# A minibinder against a Deltaproteobacteria response regulatory domain

The target is the response regulatory domain-containing protein from Deltaproteobacteria bacterium.

Target sequence: MKPRWIVCEDGDEYLTRFSRFLGDRFEFTPASDLSGALAAAPGAQGLLLDLDFRRTDPARLVDESGAAQAQRAAGERARLSEVQGILILRALRSRGVRLPALLCADLDDAERTARLQSDLAPLEIVPGSEGVFAIAERMRRAAGE

Starting binder: DLERRYERYRSEPLSPELARRLQRLAEEYRRARRRSGGRGESLEALLDRDPGEFSREAFLAVEAFPGKDEYRRFLERLR

The two are predicted to dock like this:
């Protein structure tokens, strides 16, 4: 039985790439918002999240409290979309989802990175420049493989 | 055209041997970029050379090596 990882992104770039190169070792379930991630969480072994969700329907973006709203000001939509992967993970943790997580992000601040990894543990933040095989190595470590 | 060649090359099953070769190349690429502090030639710039000479392995490397942003920019160039 292949371990199943949830791929949280606003498109299908990670899903397509990971399924092609790692599909013989992992199963992948896509999620484009918090609701989808919650639905996929039972039975999953890990979470891969992108940071920026600029292509996601604004009504599905969650804020710092985990709430979605039907209408948001354009500036707020941009702000939330730029960090949506963090906000989705935070909401998952507040609801007791403790799956190992990898967040693909380039944060400019090592202190902020360390705080997020501690606050939202188990979490590893990986550089946005990482490709499929480098991320797969981290998936193996996170799952104890 | 470039888009047709890309789709042709990625449509076939990925053999375990090719996957292992691509994994080694990705590790070498990642190490090289770490040594240069990330300032080395981007994969996109490398692919701007003569695309008529690109093998299937080179096109698959474009799919496997870069992070999501570089990959998305590559997809935009195919259009």
């Amino acid at each position: 039985m292949k371990p199943r990882w949830i791929v949280c992104e606003d498109g299908d770039e990670y899903l397509t790439r990971f399924s092609r190169f790692l599909g013989d070792r992992f199963e992948f379930t896509p999620a484009s918002d918090l609701s989808g991630a919650l639905a996929a969480a039972p039975g999953a072994q890990g979470l891969l999240l992108d940071l920026d969700f600029r292509r996601t329907d604004p009504a599905r973006l969650v804020d710092e409290s985990g709430a979605a709203q039907a209408q948001r000001a354009a500036g707020e939509r941009a702000r939330l979309s730029e960090v949506q992967g963090i906000l989705i993970l935070r909401a998952l943790r507040s609801r007791g989802v403790r799956l190992p997580a990898l967040l693909c992000a380039d944060l400019d601040d090592a202190e902020r990175t360390a705080r997020l990894q501690s606050d939202l543990a188990p979490l590893e933040i990986v550089p946005g420049s990482e490709g499929v095989f480098a991320i797969a190595e981290r998936m193996r470590r996170a799952a104890g493989e | 055209d470039l888009e047709r060649r890309y789709e042709r090359y990625r449509s076939e099953p990925l053999s375990p041997e090719l996957a292992r070769r691509l994994q080694r190349l990705a590790e070498e690429y990642r190490r090289a970029r770490r040594r240069s502090g990330g300032r080395g030639e981007s994969l996109e710039a490398l692919l701007d050379r003569d695309p008529g000479e690109f093998s299937r392995e080179a096109f698959l490397a474009v799919e496997a090596f870069p992070g999501k942003d570089e990959y998305r920019r590559f997809l935009e160039r195919l259009r």

All structures and binding outcomes here are computed predictions, not measurements.

## Binder helices 4 and 5 and the loop between them

Following A64->P + Y71->W, the binder is predicted to bind far more weakly than the starting design. Originally, binder A64 in helix 4 rests against target F21 and F133 and shares a backbone hydrogen bond with target V132, while binder Y71 in helix 5 lies against target E13 and R17. The variant cannot be placed reliably on the target, and this design alone cannot separate the two swaps. The starting design remains the current lead.

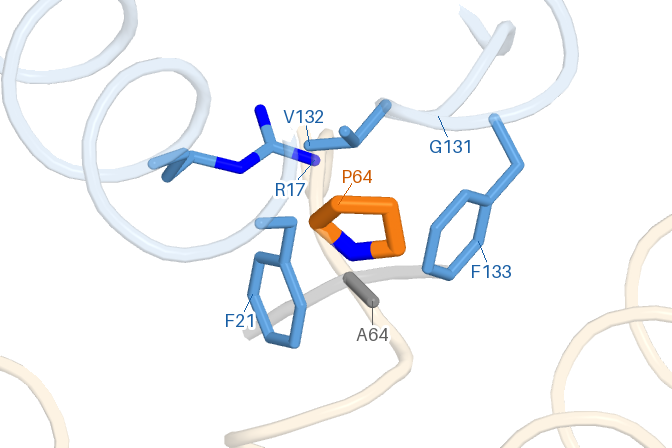
A64->P, with the variant laid onto the earlier pose, showing the old side chain in gray, the new one in orange and target R17, F21, G131, V132 and F133 in blue. Each close-up shows one of several predicted models, with close polar atoms joined by dashes; the text counts only contacts that most of the models share.

One would expect the F65->S variant to bind more tightly than the current lead. Binder F65, in helix 4, engages target G131 through a backbone hydrogen bond, and its ring has no steady partner. Serine only grazes target R17, S129 and G131. Elsewhere, binder L22 settles against target F21 and binder R72 against target E13, while binder R30 leaves target A134. Replacing an unused ring with a small polar group may let the neighbouring surfaces fit better. S65 is carried forward.

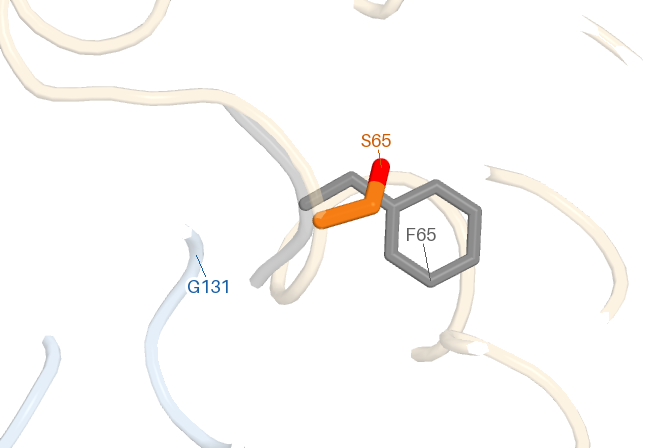
F65->S beside target G131.

With A64->L + R72->H, predicted binding goes down sharply. In the lead, binder A64 sits against target F21 and F133, and binder R72 in helix 5 touches target E13 near the like charge of target R55. No dependable bound arrangement emerges for the variant. Leucine may be too large for the space that alanine fills, though the histidine could also contribute. Neither swap is kept.

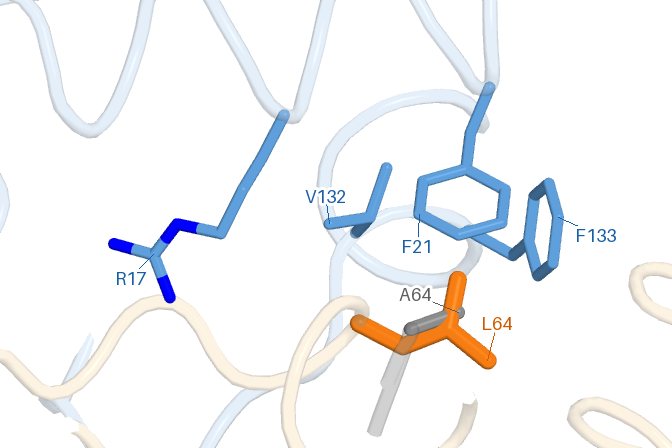
A64->L among target R17, F21, V132 and F133.

P66->A in the binder gives a design predicted to bind better than the current lead. This residue, in the loop after helix 4, hydrogen bonds to target R17 through its backbone both before and after the swap. Binder Q23 gains a hydrogen bond to target R25, and binder K68 trades close contact with target D50 for target G128. Less favorably, binder R72 leaves target E13, and binder D69 nears the like charge of target D106. Removing proline's rigid ring may let the loop relax against the target. The lead now carries S65 and A66.

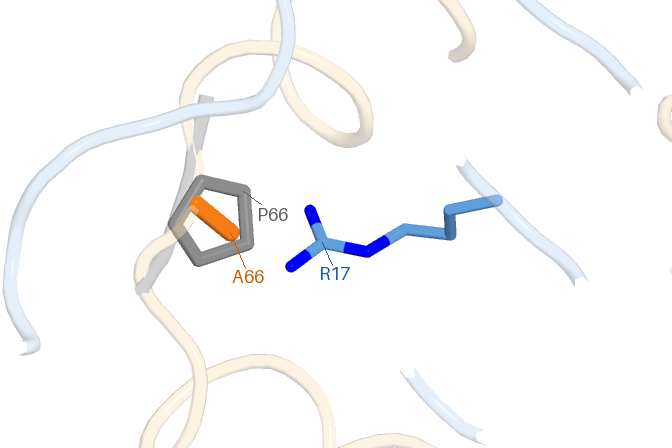
P66->A beside target R17.

Following Y71->W, the binder is predicted to bind more weakly than the current lead. Tryptophan lies against target E13 and R17 just as tyrosine does, so the larger ring finds no new partner. Binder K68 shifts from target G128 back against target D50, and binder R72 loses a salt bridge to that aspartate. The extra bulk may nudge helix 5 out of its preferred position. Y71 stays.

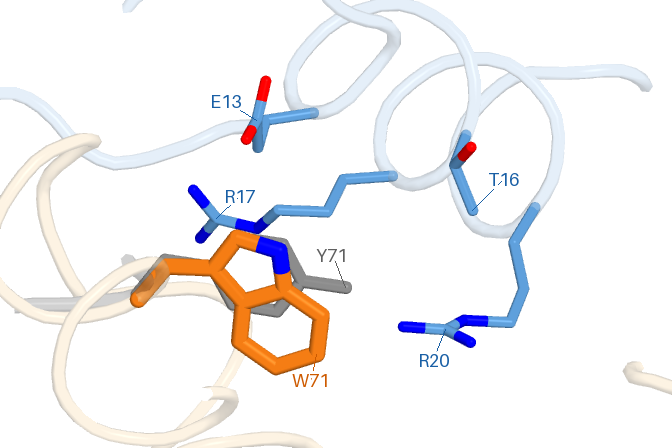
Y71->W with target E13, T16, R17 and R20.

One would expect the A64->P variant to bind far more weakly than the current lead. Binder A64 combines a fit against target F21 and F133 with a backbone hydrogen bond to target V132, and with proline there the binder has no trustworthy position on the target. Proline lacks a backbone NH and tends to distort helices, so it plausibly disrupts both interactions. This swap by itself could account for the drop in the first design, and it is discarded.

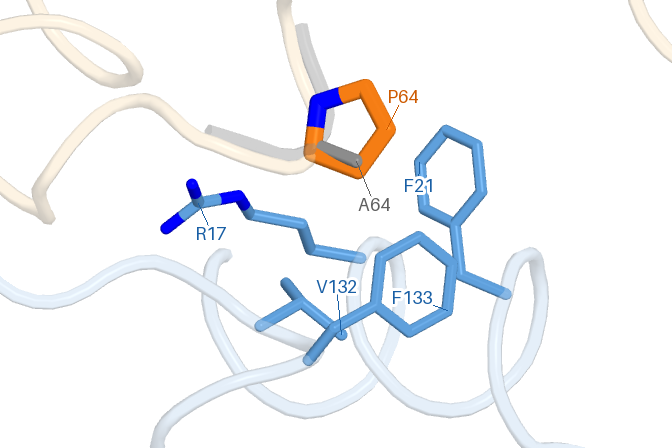
A64->P with target R17, F21, V132 and F133.

## The surface around target F21

With E63->M, modelled binding goes down steeply. Binder E63, in helix 4, forms a salt bridge with target R20, touches target F21 and hydrogen bonds through its backbone to target R17. Methionine keeps the F21 and R17 contacts but has no charge for the bridge. Target R20 instead bonds to the backbone of binder Y9 and E12 and lies near the positive binder R56. In this setting, the swap appears to give up a charge pair without adding nonpolar contact in return. The lead is unchanged.

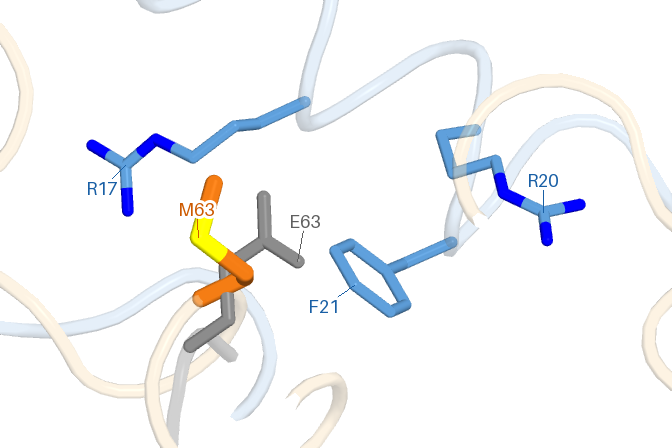
E63->M with target R17, R20 and F21.

L22->F in the binder is predicted to make a much poorer design than the current lead. Binder L22, in helix 2, nestles against target F21 and F133, whereas phenylalanine only brushes them. Binder A26 also loses touch with target F133, although the backbone of binder Y9, R10 and E12 gains hydrogen bonds to target R20. A rigid ring probably fits beside the target's aromatic pair less well than branched leucine does. L22 stays.

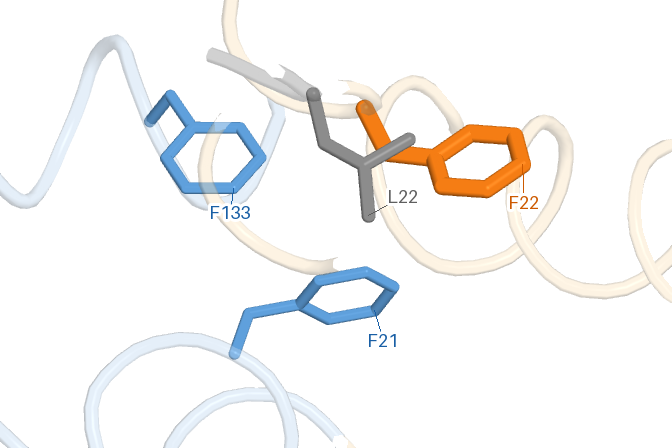
L22->F beside target F21 and F133.

## Target E13, R17 and the loop at G131

Following Y71->Q, the binder is expected to bind far more weakly than the current lead. Binder Y71 spans target E13 and R17, but glutamine reaches only R17. The backbone hydrogen bond from binder E63 to target R17 disappears too. A flat ring offers a broad surface to the carbon stems of charged side chains, and it may help hold the arginine in place for that bond. The swap is dropped.

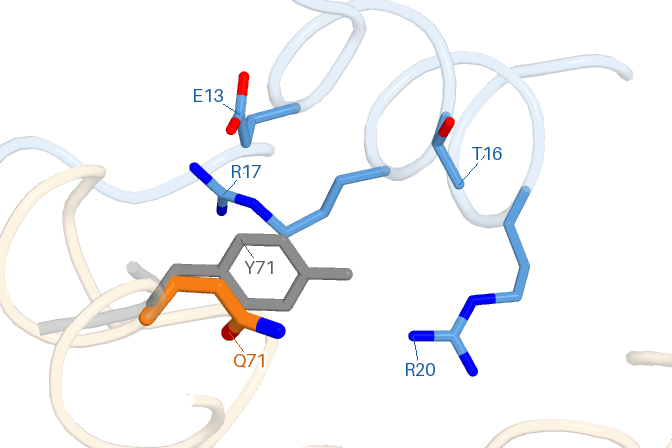
Y71->Q with target E13, T16, R17 and R20.

One would expect the Y71->M variant to bind more weakly than the current lead. Methionine also keeps target R17 and loses target E13, and the salt bridge between binder R72 and target D50 goes as well. The penalty is smaller than with glutamine, perhaps because a nonpolar chain replaces more of the ring's surface. Tyrosine is retained.

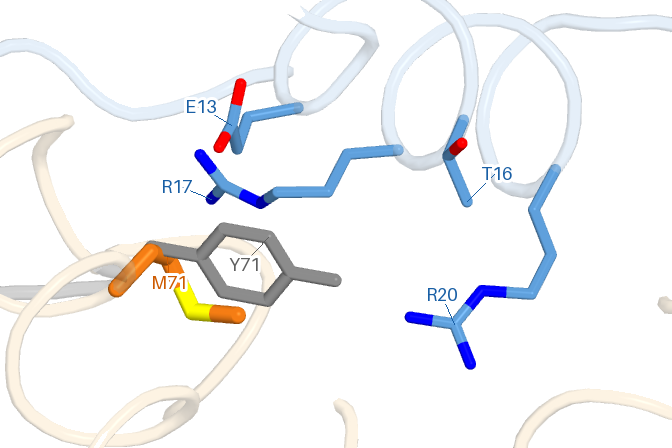
Y71->M with target E13, T16, R17 and R20.

With S65->Q, predicted binding goes down. Serine and glutamine at this helix 4 position both only skim target S129 and G131, so the local contacts do not explain the difference. Further along, binder R72 again loses its salt bridge to target D50. Taken with the earlier phenylalanine, the result suggests that a small side chain suits this spot. S65 stays.

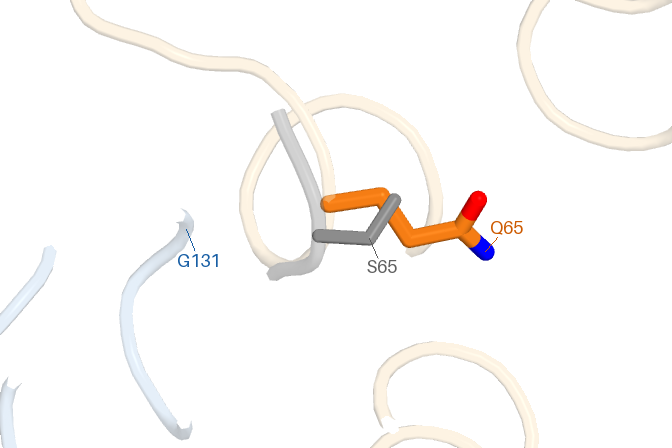
S65->Q beside target G131.

## Binder helices 2 and 4 at the aromatic patch

E63->M + A64->P in the binder yields a design predicted to be much poorer than the current lead. In the lead, these helix 4 neighbours both touch target F21, with binder E63 also engaging target R17 and R20, and binder A64 engaging target V132 and F133. The variant has no reliable placement from which to read new contacts. Each swap is strongly unfavorable alone on this lead, and the proline is enough to make the placement uncertain. The pair is not kept.

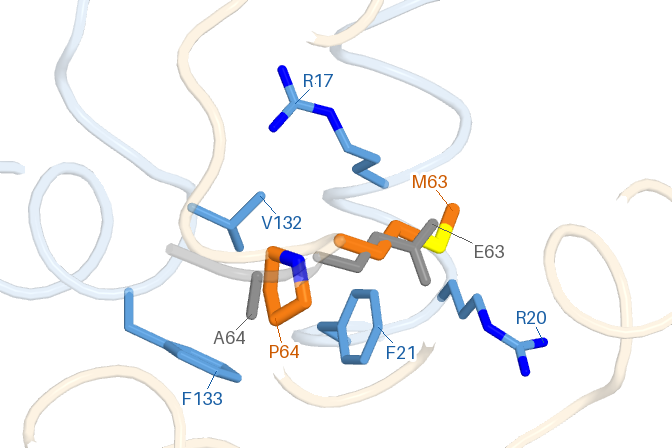
E63->M + A64->P with target R17, R20, F21, V132 and F133.

Following A64->P + Y71->W, now made on the lead carrying S65 and A66, the binder is predicted to bind far more weakly. Its position is again too uncertain to tell whether binder residue 64 still meets target F21, V132 and F133, or binder residue 71 still meets target E13 and R17. The changes just next door evidently do not make room for proline. The lead stands.

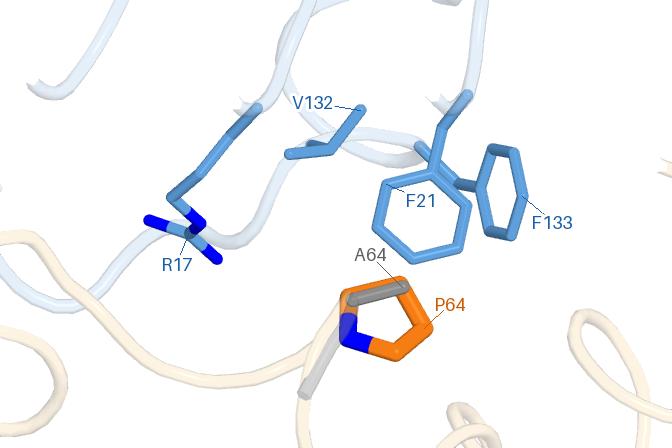
A64->P among target R17, F21, V132 and F133.

One would expect the L22->K variant to bind far more weakly than the current lead. Like leucine, lysine lies against target F21 and F133, and it adds a hydrogen bond to the backbone of target F21. Binder R10 and E12 gain backbone hydrogen bonds to target R20, while binder Q23 loses its bond to target R25. These contacts do little to explain so large a drop. One possible cause is the cost of stripping water from a charged group beside a nonpolar patch. Leucine is retained.

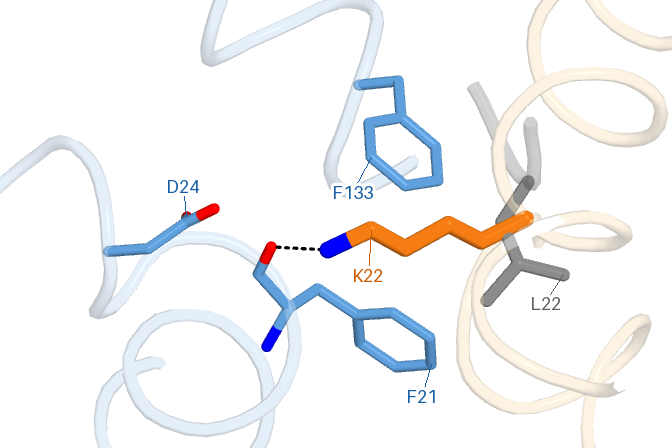
L22->K with target F21, D24 and F133.

## The target helix at T16 and R20

With A58->D + E63->M, predicted binding goes up. Binder position 58, in helix 4, has no lasting contact with the target as either alanine or aspartate. Binder M63 gives up the glutamate's salt bridge but now lies across target T16, R17, R20 and F21, keeping the backbone hydrogen bond to R17. Binder R10 comes against target T16, and the backbone of binder R10 and E12 bonds to target R20. Binder L22 loses target F133, and binder Q23 loses its bond to target R25.

Because E63->M alone is strongly unfavorable on the same lead, D58 makes the difference when methionine is present. The effect seems indirect, perhaps a shift in how helix 4 sits within the binder, and D58 is not tested alone. Both swaps join the current lead.

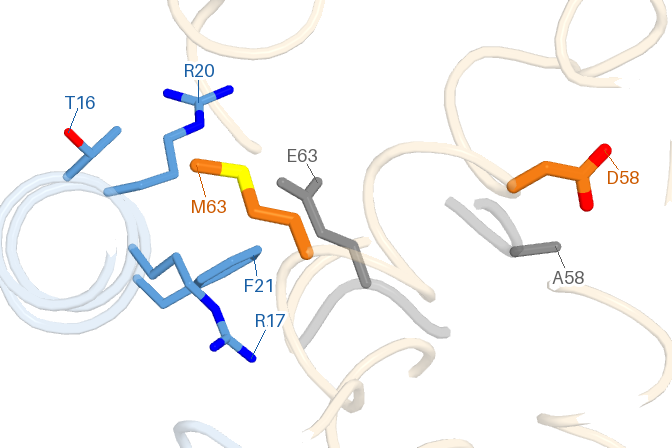
A58->D + E63->M with target T16, R17, R20 and F21.

M63->Q + Y71->W in the binder makes a design expected to be poorer than the current lead. Glutamine keeps the contacts with target R17 and F21, including the backbone hydrogen bond, but lacks methionine's reach to target T16 and R20. Tryptophan covers target E13 and R17 as tyrosine does. Binder R10 pulls away from target T16, and binder K68 sits less snugly against target D50. Since Y71->W is unfavorable alone on an earlier lead, the glutamine's share of the loss is unclear. Neither swap is kept.

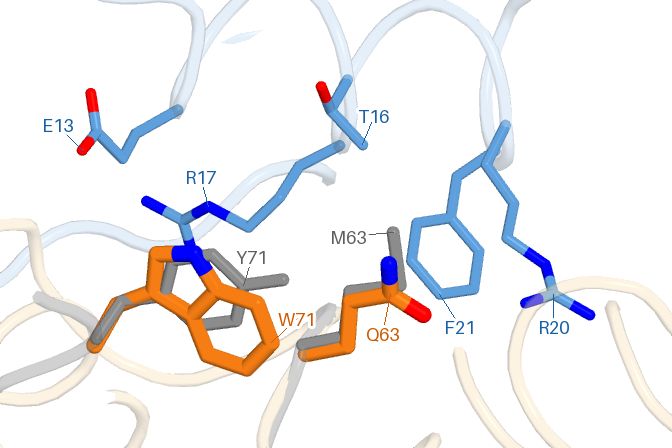
M63->Q + Y71->W with target E13, T16, R17, R20 and F21.

Following E12->Q + P13->Q, the binder is predicted to bind far more weakly than the current lead. In the loop after helix 1, binder E12 offers a backbone hydrogen bond to target R20, and binder P13 lightly touches the same arginine. Neither glutamine holds a contact. Binder L14 also loses target R20, and binder R10 and M63 both lose target T16. Proline's stiffness or glutamate's charge may hold this loop in shape, but the design does not separate them. Both swaps are dropped.

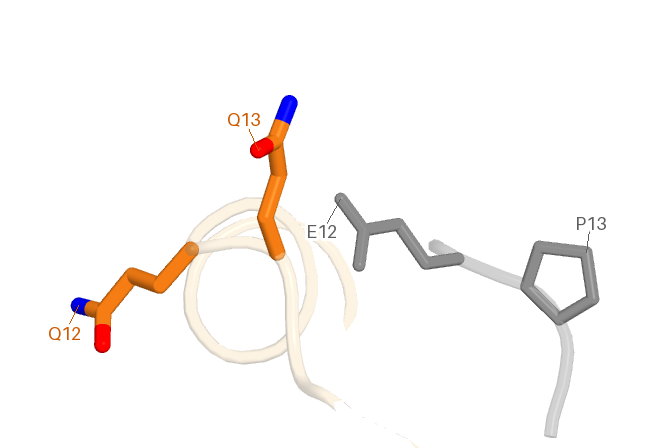
E12->Q + P13->Q, with the old binder laid onto the new pose.

## The interface as a whole

The best design overall carries A58->D + E63->M + F65->S + P66->A. It is predicted to bind far more strongly than the starting design, and its interface is modelled with confidence.

Final binder: DLERRYERYRSEPLSPELARRLQRLAEEYRRARRRSGGRGESLEALLDRDPGEFSREDFLAVMASAGKDEYRRFLERLR

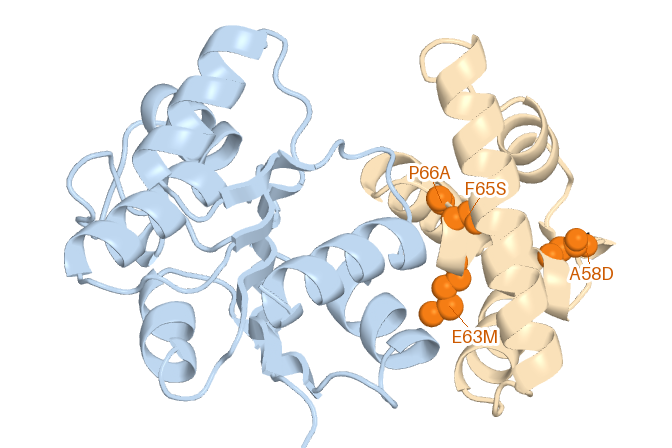
The final complex, with the target in pale blue, the binder in pale orange and the side chains that differ from the start as orange spheres.

The predictions favor a close fit against target F21 and F133, centred on binder A64 and its backbone hydrogen bond to target V132. Proline is strongly disfavored there, and leucine is suspect, though it appears only in a paired swap. At binder position 22, leucine is preferred to an aromatic or positive side chain, even though it is not a main contact in the final design.

Along the target helix from E13 to F21, the predictions favor tyrosine at binder position 71 over tryptophan, methionine and especially glutamine. Methionine at binder position 63 spreads across this helix, but it is favored only alongside D58. The binder stretch from R10 to L14 holds target R20, largely through its backbone, and replacing binder E12 and P13 together is costly.

Between binder helices 4 and 5, small side chains are favored: serine at 65 and alanine at 66, where the backbone bonds to target R17. Binder K68 and R72 supply positive charge for target D50 and D10 respectively, although no single swap tests either. Overall, the predictions argue against proline at binder position 64, charge at 22, extra bulk at 22, 65 or 71, and loss of the ring at 71.